User: The target is fatty acid-binding protein 1, liver-like, from Ptychodera flava. How does this 87-residue minibinder sit on it?

Target: MSYEGKWKFEKSENLEKFLVAIGIAADKAKGADAVESVVENCKMGDTFCIKTTAGSKVKEQKFKMGEPFELELPMIGVKDTVVASVSANTLTIKSTTDLAVTETREVKGDTMVVTVSKPGVDVVAKRYLKRV

Starting binder: QLKEKEKMLKRYEKVFQDFADALDIADAKKNGEKVSEKYKGKTKKEIEKEANALFEQMAAPFGLHDAPLLIHSINKLKKEIERLKNQ

Computed backbone of the complex, before any changes:
């Protein structure tokens, strides 16, 4: 799995529709495709690391497959507990709480596709990133 | 208890508003002259400056998991406040 490297946001699919479906106003959600970021993926033995940079801000998450870890909104301290797994070229991070969000990260050559889905939401949000 | 939770809701809604404003500014930056009403009369450079400042104020990059988590947390807190008001 060629997981490691730097990945730059290229485009989204269904992100606006997904945001509307979870309760963001349509006039606000239309800007979601303009949000840019850089993702750096690392693997250190059995520890995975995902580092997301937007402007000067950095979010870093380290985890191991099968071991629960926390995803946090640091501004307000709200957390979700998730578990990661790998099958083929796909990393899955799945919520264990009643939030029930599933995130996938799939590498296909020089493209990484990130998806988010939630039960009861008819669309799957996708972000496409290119290796840089 | 009720007052503490109402203060907490205001903080969550502020973060949501900041997220919504960041999306709005990103849209205005992309489309230029077709901006939301609150950016009328501003140049592209002024809009870009505001967008950069807002993203710099955010504590961490807002990812695809974060929006559902924030909305879910707000909804749960609203339900809890309603329950307390009805006791």
């Amino acid at each position: 799995m060629s997981y490691e490297g730097k990945w730059k946001f290229e485009k989204s699919e269904n992100l606006e529709k997904f945001l509307v479906a979870i309760g963001i106003a349509a006039d606000k959600a239309k800007g979601a495709d303009a949000v840019e970021s850089v993702v750096e993926n690392c693997k250190m033995g059995d520890t995975f690391c995902i580092k997301t940079t937007a402007g000067s801000k950095v979010k870093e998450q380290k985890f191991k497959m099968g071991e629960p870890f926390e995803l946090e909104l640091p501004m307000i301290g709200v957390k979700d507990t998730v578990v990661a797994s790998v099958s083929a070229n796909t990393l899955t991070i799945k919520s264990t709480t009643d939030l029930a969000v599933t995130e996938t990260r799939e590498v296909k050559g020089d493209t990484m596709v990130v998806t988010v889905s939630k039960p009861g939401v008819d669309v799957v949000a996708k972000r496409y990133l290119k290796r840089v | 208890q009720l007052k503490e939770k109402e203060k907490m809701l205001k903080r969550y809604e502020k973060v949501f508003q900041d997220f919504a404003d960041a999306l709005d500014i990103a849209d205005a930056k992309k489309n230029g002259e077709k901006v939301s009403e609150k950016y009328k009369g501003k140049t592209k450079k002024e809009i870009e400056k505001e967008a950069n400042a807002l993203f710099e104020q955010m504590a961490a990059p807002f990812g695809l998991h974060d929006a559902p988590l924030l909305i879910h947390s707000i909804n749960k807190l609203k339900k809890e406040i309603e329950r307390l008001k009805n006791q």

Expert: The binder's first helix lies along the target's I24, K28 and M75. Its second helix and following loop meet the strand around target K59, while its third helix reaches target L15, L73 and D98. Nothing here is measured: all structures and effects are computed predictions.

User: Assume D27Q/L64V/A67D is introduced. Is binding predicted to drop?

Expert: Yes, sharply, and no reliable pose remains. Binder A67 grazes the target's hydrophobic L19, I22 and I24, where a charge may be costly. But the binder also changes at D27, against target K30 and G31, and L64, against target L15, V116 and R127, so blame is uncertain.

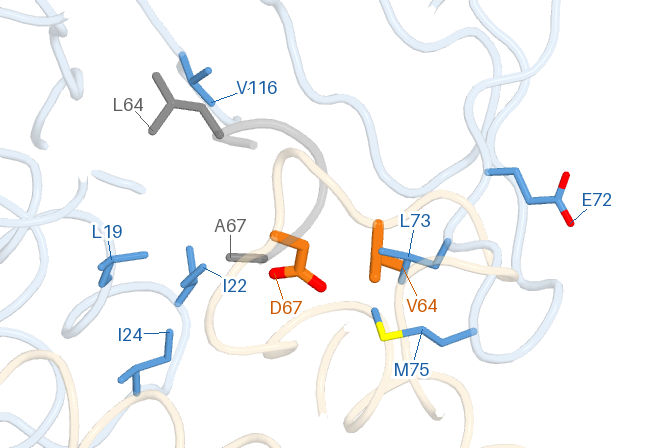
L64V and A67D overlaid on the earlier pose near target L19, I22, I24 and V116, with old side chains gray, new ones orange and target residues blue. The close-ups each come from a single predicted structure, whose polar contacts are dashed; the text goes by what most predictions agree on, which may be fewer bonds.

User: Would swapping the incumbent, our best design so far, for F16V/I71M/K76D improve predicted binding?

Expert: No, it is a large setback, with no trustworthy pose. Binder F16 and I71 rest on target I24, and binder K76 forms a salt bridge with target D98. Aspartate could turn that attraction into repulsion, though this change isn't isolated.

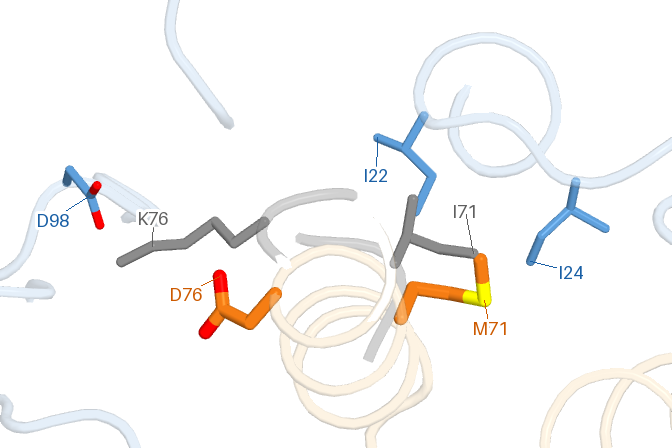
K76D and I71M overlaid on the earlier pose near target I22, I24 and D98.

User: Summarise the predicted consequence of F16K.

Expert: Enhanced binding, making it the incumbent. Like phenylalanine, lysine lies against target I24, but it also hydrogen-bonds to the target's G23 backbone. A long carbon chain with a polar tip seems to suit this spot.

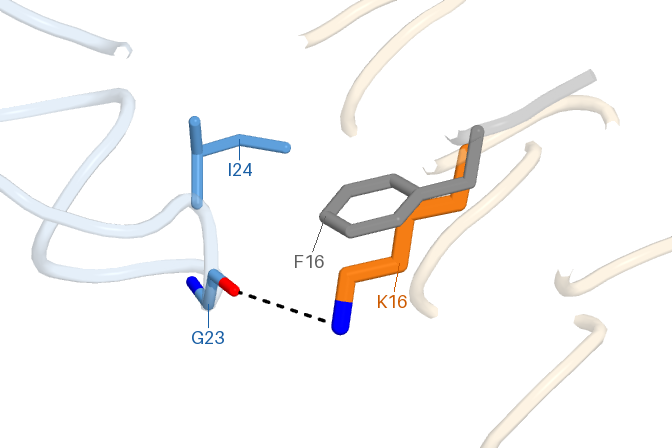
F16K beside target G23 and I24.

User: Is D18Y predicted to bind more tightly or more loosely than the incumbent?

Expert: Far more loosely, with no dependable pose. Binder D18 has no steady target contact, so the contacts don't explain this.

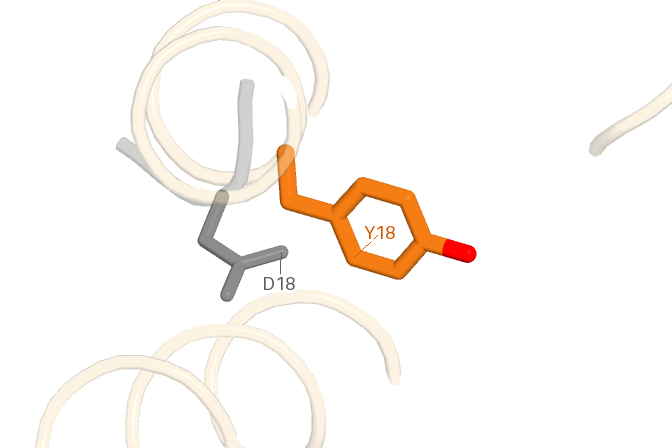
D18Y overlaid on the earlier pose, with no target residue close enough to draw.

User: I only have budget for predicted improvements. Does K16A/P61A qualify?

Expert: It doesn't; predicted binding falls. Binder A16 loses target G23 and I24. Binder P61 spans target T52, A54 and K57 to K59, whereas alanine keeps only K59. Either loss could be responsible.

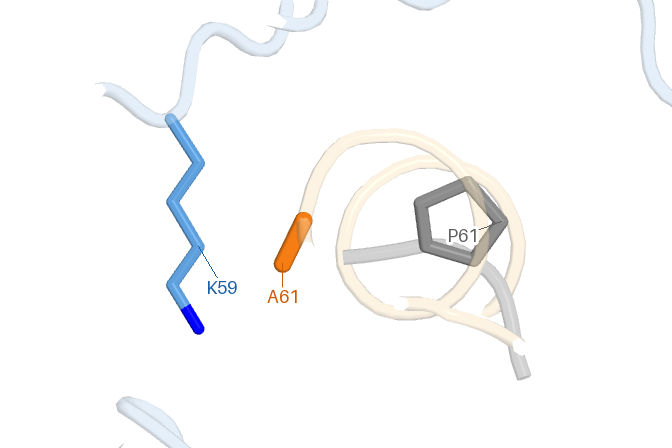
P61A beside target K59, with the old binder overlaid on the new pose.

User: Any predicted benefit from Y12W/N52D/Q57M?

Expert: Yes, and all three join K16 in the incumbent. Binder W12 keeps tyrosine's contacts with target I76 and V78, using a larger ring. Binder D52 forms a new salt bridge with target K57, while binder M57 grazes target L73 as well as M75. Their individual contributions are unknown.

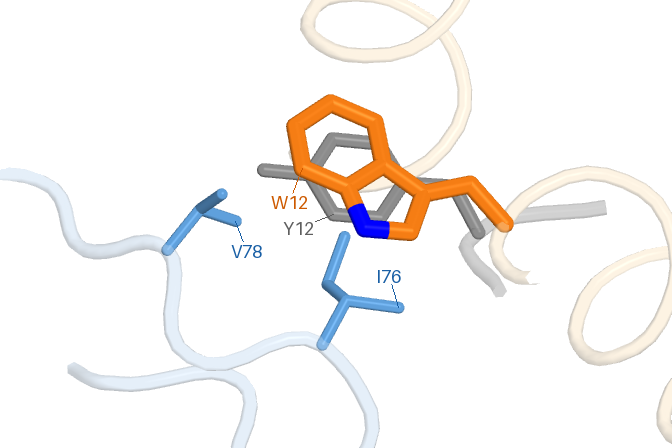
Y12W beside target I76 and V78.

User: Assume E56K goes in. Does predicted binding drop?

Expert: Yes, it drops. Binder E56 pairs with target K59 and lies against L73, P74 and M75. Lysine only brushes K59, probably because like charges repel.

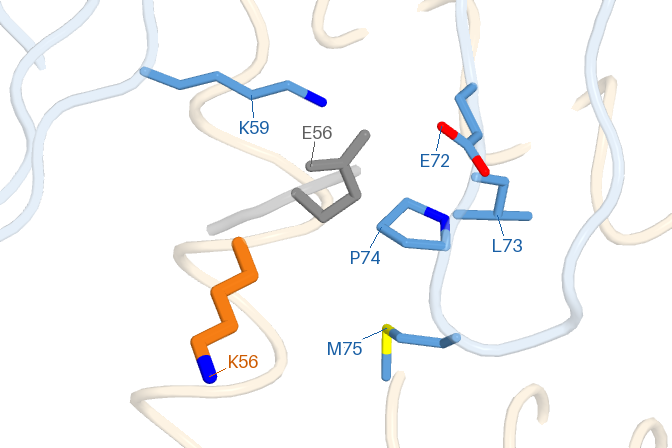
E56K near target K59, L73, P74 and M75.

User: Would switching to A26S/A53G improve predicted binding?

Expert: No, it is a setback. Binder S26 grazes target A34 just as alanine does, while binder G53 loses a light touch on target M75. Glycine may also destabilise the helix.

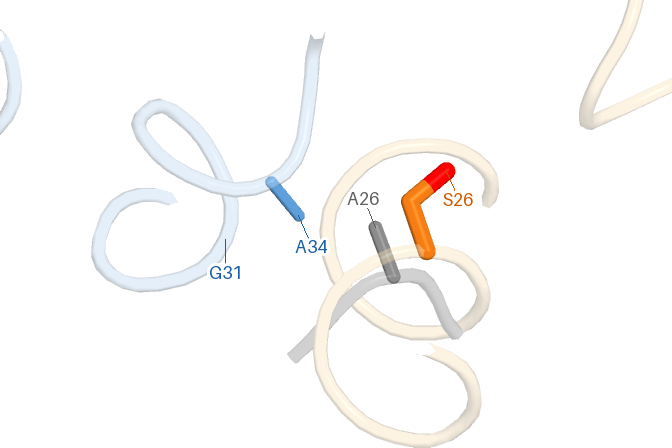
A26S near target G31 and A34.

User: Sum up the predicted effect of D21E.

Expert: Reduced binding. Both acids form a salt bridge with target K28. Other contacts shift, and binder D52 loses its bridge to target K57, but the cause is unclear.

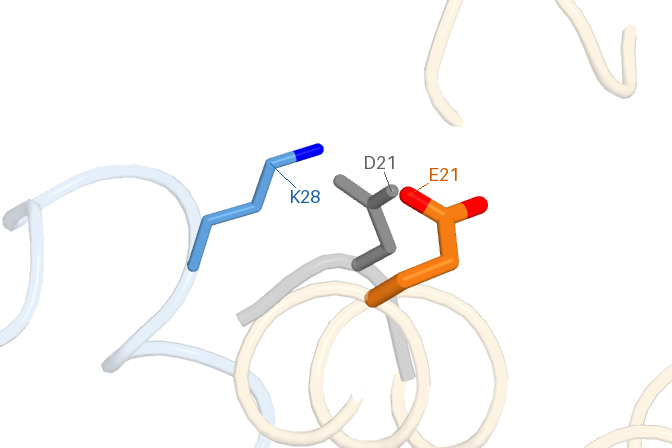
D21E beside target K28.

User: Is F55T modelled as tighter or looser?

Expert: Looser. The binder's F55 ring covers target A54, K57, V58 and K59, while threonine reaches only A54 and K57. This strand surface appears to reward a broad side chain.

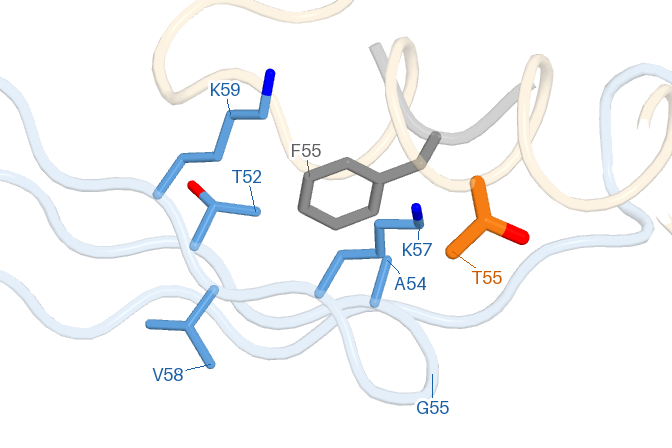
F55T beside target A54, K57, V58 and K59.

User: Does D21V/F55M/M58V earn a place in the budget?

Expert: No, predicted binding goes down. Binder V21 cannot form the salt bridge with target K28, and binder M55 retains only target A54. Binder V58 keeps target V35 but loses methionine's reach to L15 and A32. Each loss could contribute.

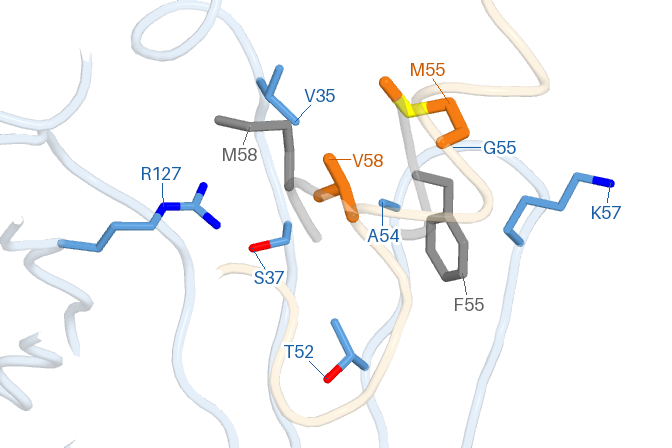
F55M and M58V near target V35, A54 and K57.

User: Any expected gain from A20S/D27E/F62L?

Expert: None; it is a predicted liability. Binder S20 still meets target K28, and binder E27 still meets target K30 and G31. Binder L62 keeps target F69, L71 and I93 but loses I50, Q61, F63, E103 and R105, making it the main suspect.

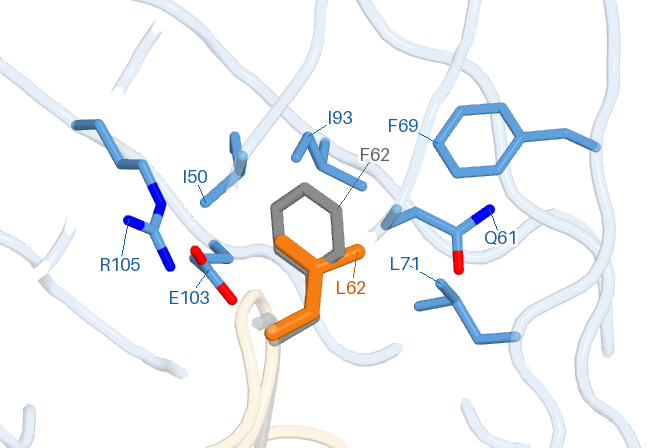
F62L among target I50, Q61, F69, L71 and I93.

User: Suppose we introduce F19N/L54F/M58A. Is binding predicted to fall?

Expert: Yes, it falls. Binder F19 rests on target L19 and I24, binder L54 on target V35, and binder M58 on target L15, A32 and V35. No replacement holds a steady contact, suggesting that this hydrophobic packing matters collectively.

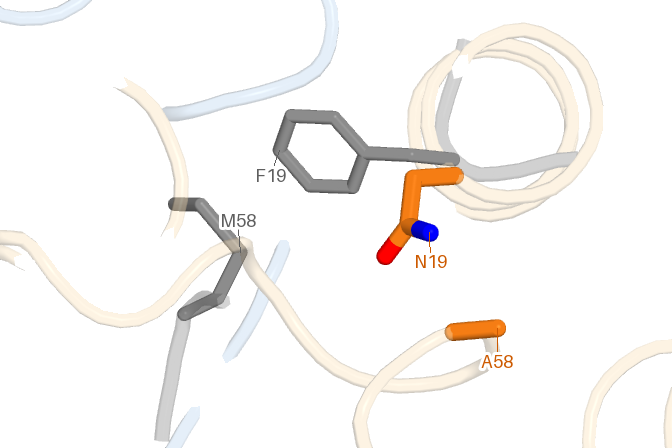
M58A and F19N, with the old binder overlaid on the new pose and no target residue close enough to draw.

User: Would replacing the incumbent with F55L/A60V/L70A help predicted binding?

Expert: No, it is a major setback. Binder L55 leaves the strand for target V35, binder V60 meets target T52 instead of K59, and binder A70 loosens its hold on target L73. The salt bridges to target K57 and K59 also vanish, suggesting a wider disruption.

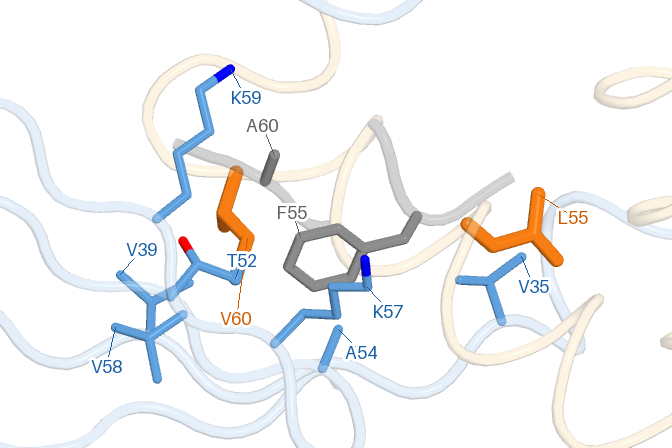
F55L and A60V near target V35, T52, K57 and K59.

User: Summarise the prediction for F62L alone.

Expert: Reduced binding. Leucine again retains only target F69, L71 and I93. With this change isolated, the likely explanation is that it underfills a largely hydrophobic pocket that suits phenylalanine.

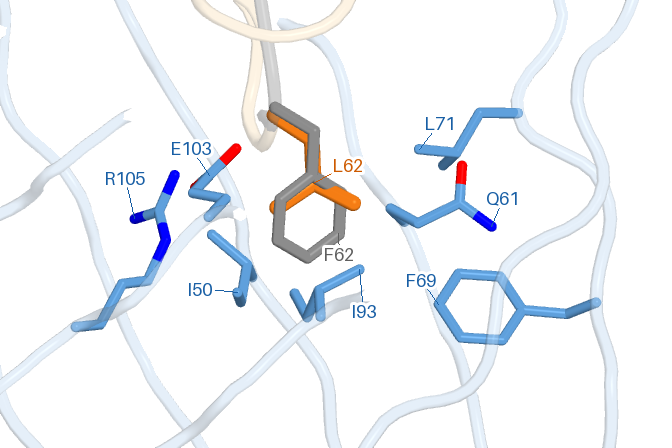
F62L among target F69, L71, I93, E103 and R105.

User: Is K30N/L64Q expected to bind more tightly or more loosely?

Expert: Neither; it is predicted to bind about as well, so the incumbent stays. Binder N30 trades lysine's light touch on target D33 for contact with A34. Binder Q64 keeps leucine's partners, target L15, V116 and R127, so this site seems to tolerate a polar group.

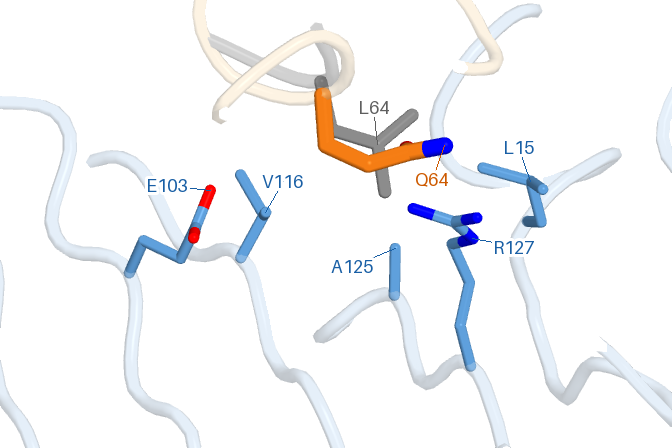
L64Q beside target L15, V116 and R127.

User: Does K49M/P68A qualify for the budget?

Expert: It does; predicted binding rises, and it becomes the incumbent. Neither residue at binder position 49 steadily touches the target. Binder P68 packs against target F18, I22 and V101, whereas alanine only grazes I22, L99 and V101. Elsewhere, binder M57 settles onto target L73 and binder M58 onto target L19. Removing proline may relax the helix, but neither change is isolated.

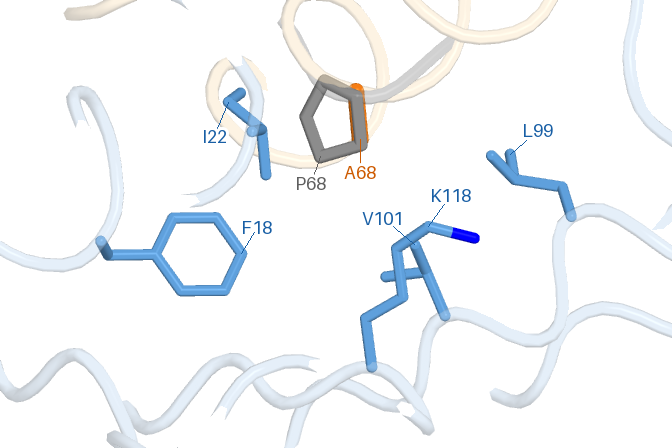
P68A near target F18, I22, L99 and V101.

User: Which design is best overall?

Expert: This one, carrying Y12W/F16K/K49M/N52D/Q57M/P68A. It has a confidently modelled interface and is predicted to bind far better than the start.

Final binder: QLKEKEKMLKRWEKVKQDFADALDIADAKKNGEKVSEKYKGKTKKEIEMEADALFEMMAAPFGLHDAALLIHSINKLKKEIERLKNQ

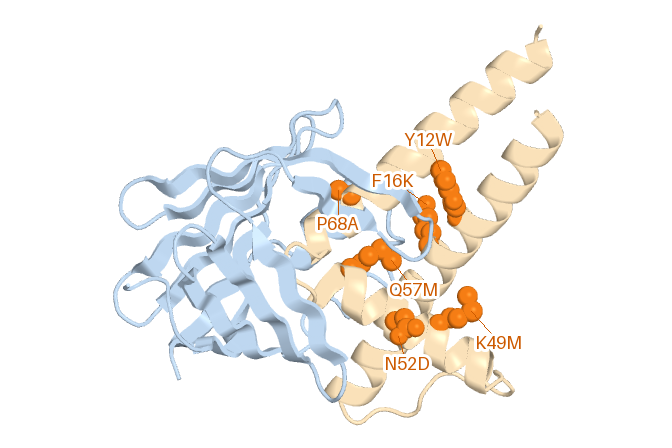
The final complex, with the target pale blue, the binder pale orange and side chains that differ from the start as orange spheres.

User: What does this target want from a binder?

Expert: Judging by single changes, the predictions favor aromatic bulk at binder F62, in the pocket around target F69, L71 and I93, and at binder F55, over the target's A54 to K59 stretch. They also favor lysine at binder 16, reaching the target's G23 backbone, glutamate at binder 56, facing target K59, and aspartate over glutamate at binder 21, facing target K28.

Grouped changes give weaker support for hydrophobic packing by binder W12, F19, M58 and P61, and for salt bridges from binder D52 and K76 to target K57 and D98. Binder H65 and H72 hydrogen-bond to target D80 and D98, but are untested.

The predictions argue against shrinking the aromatic anchors, placing like charges face to face, putting tyrosine at binder 18 and, more tentatively, putting a charge at binder 67.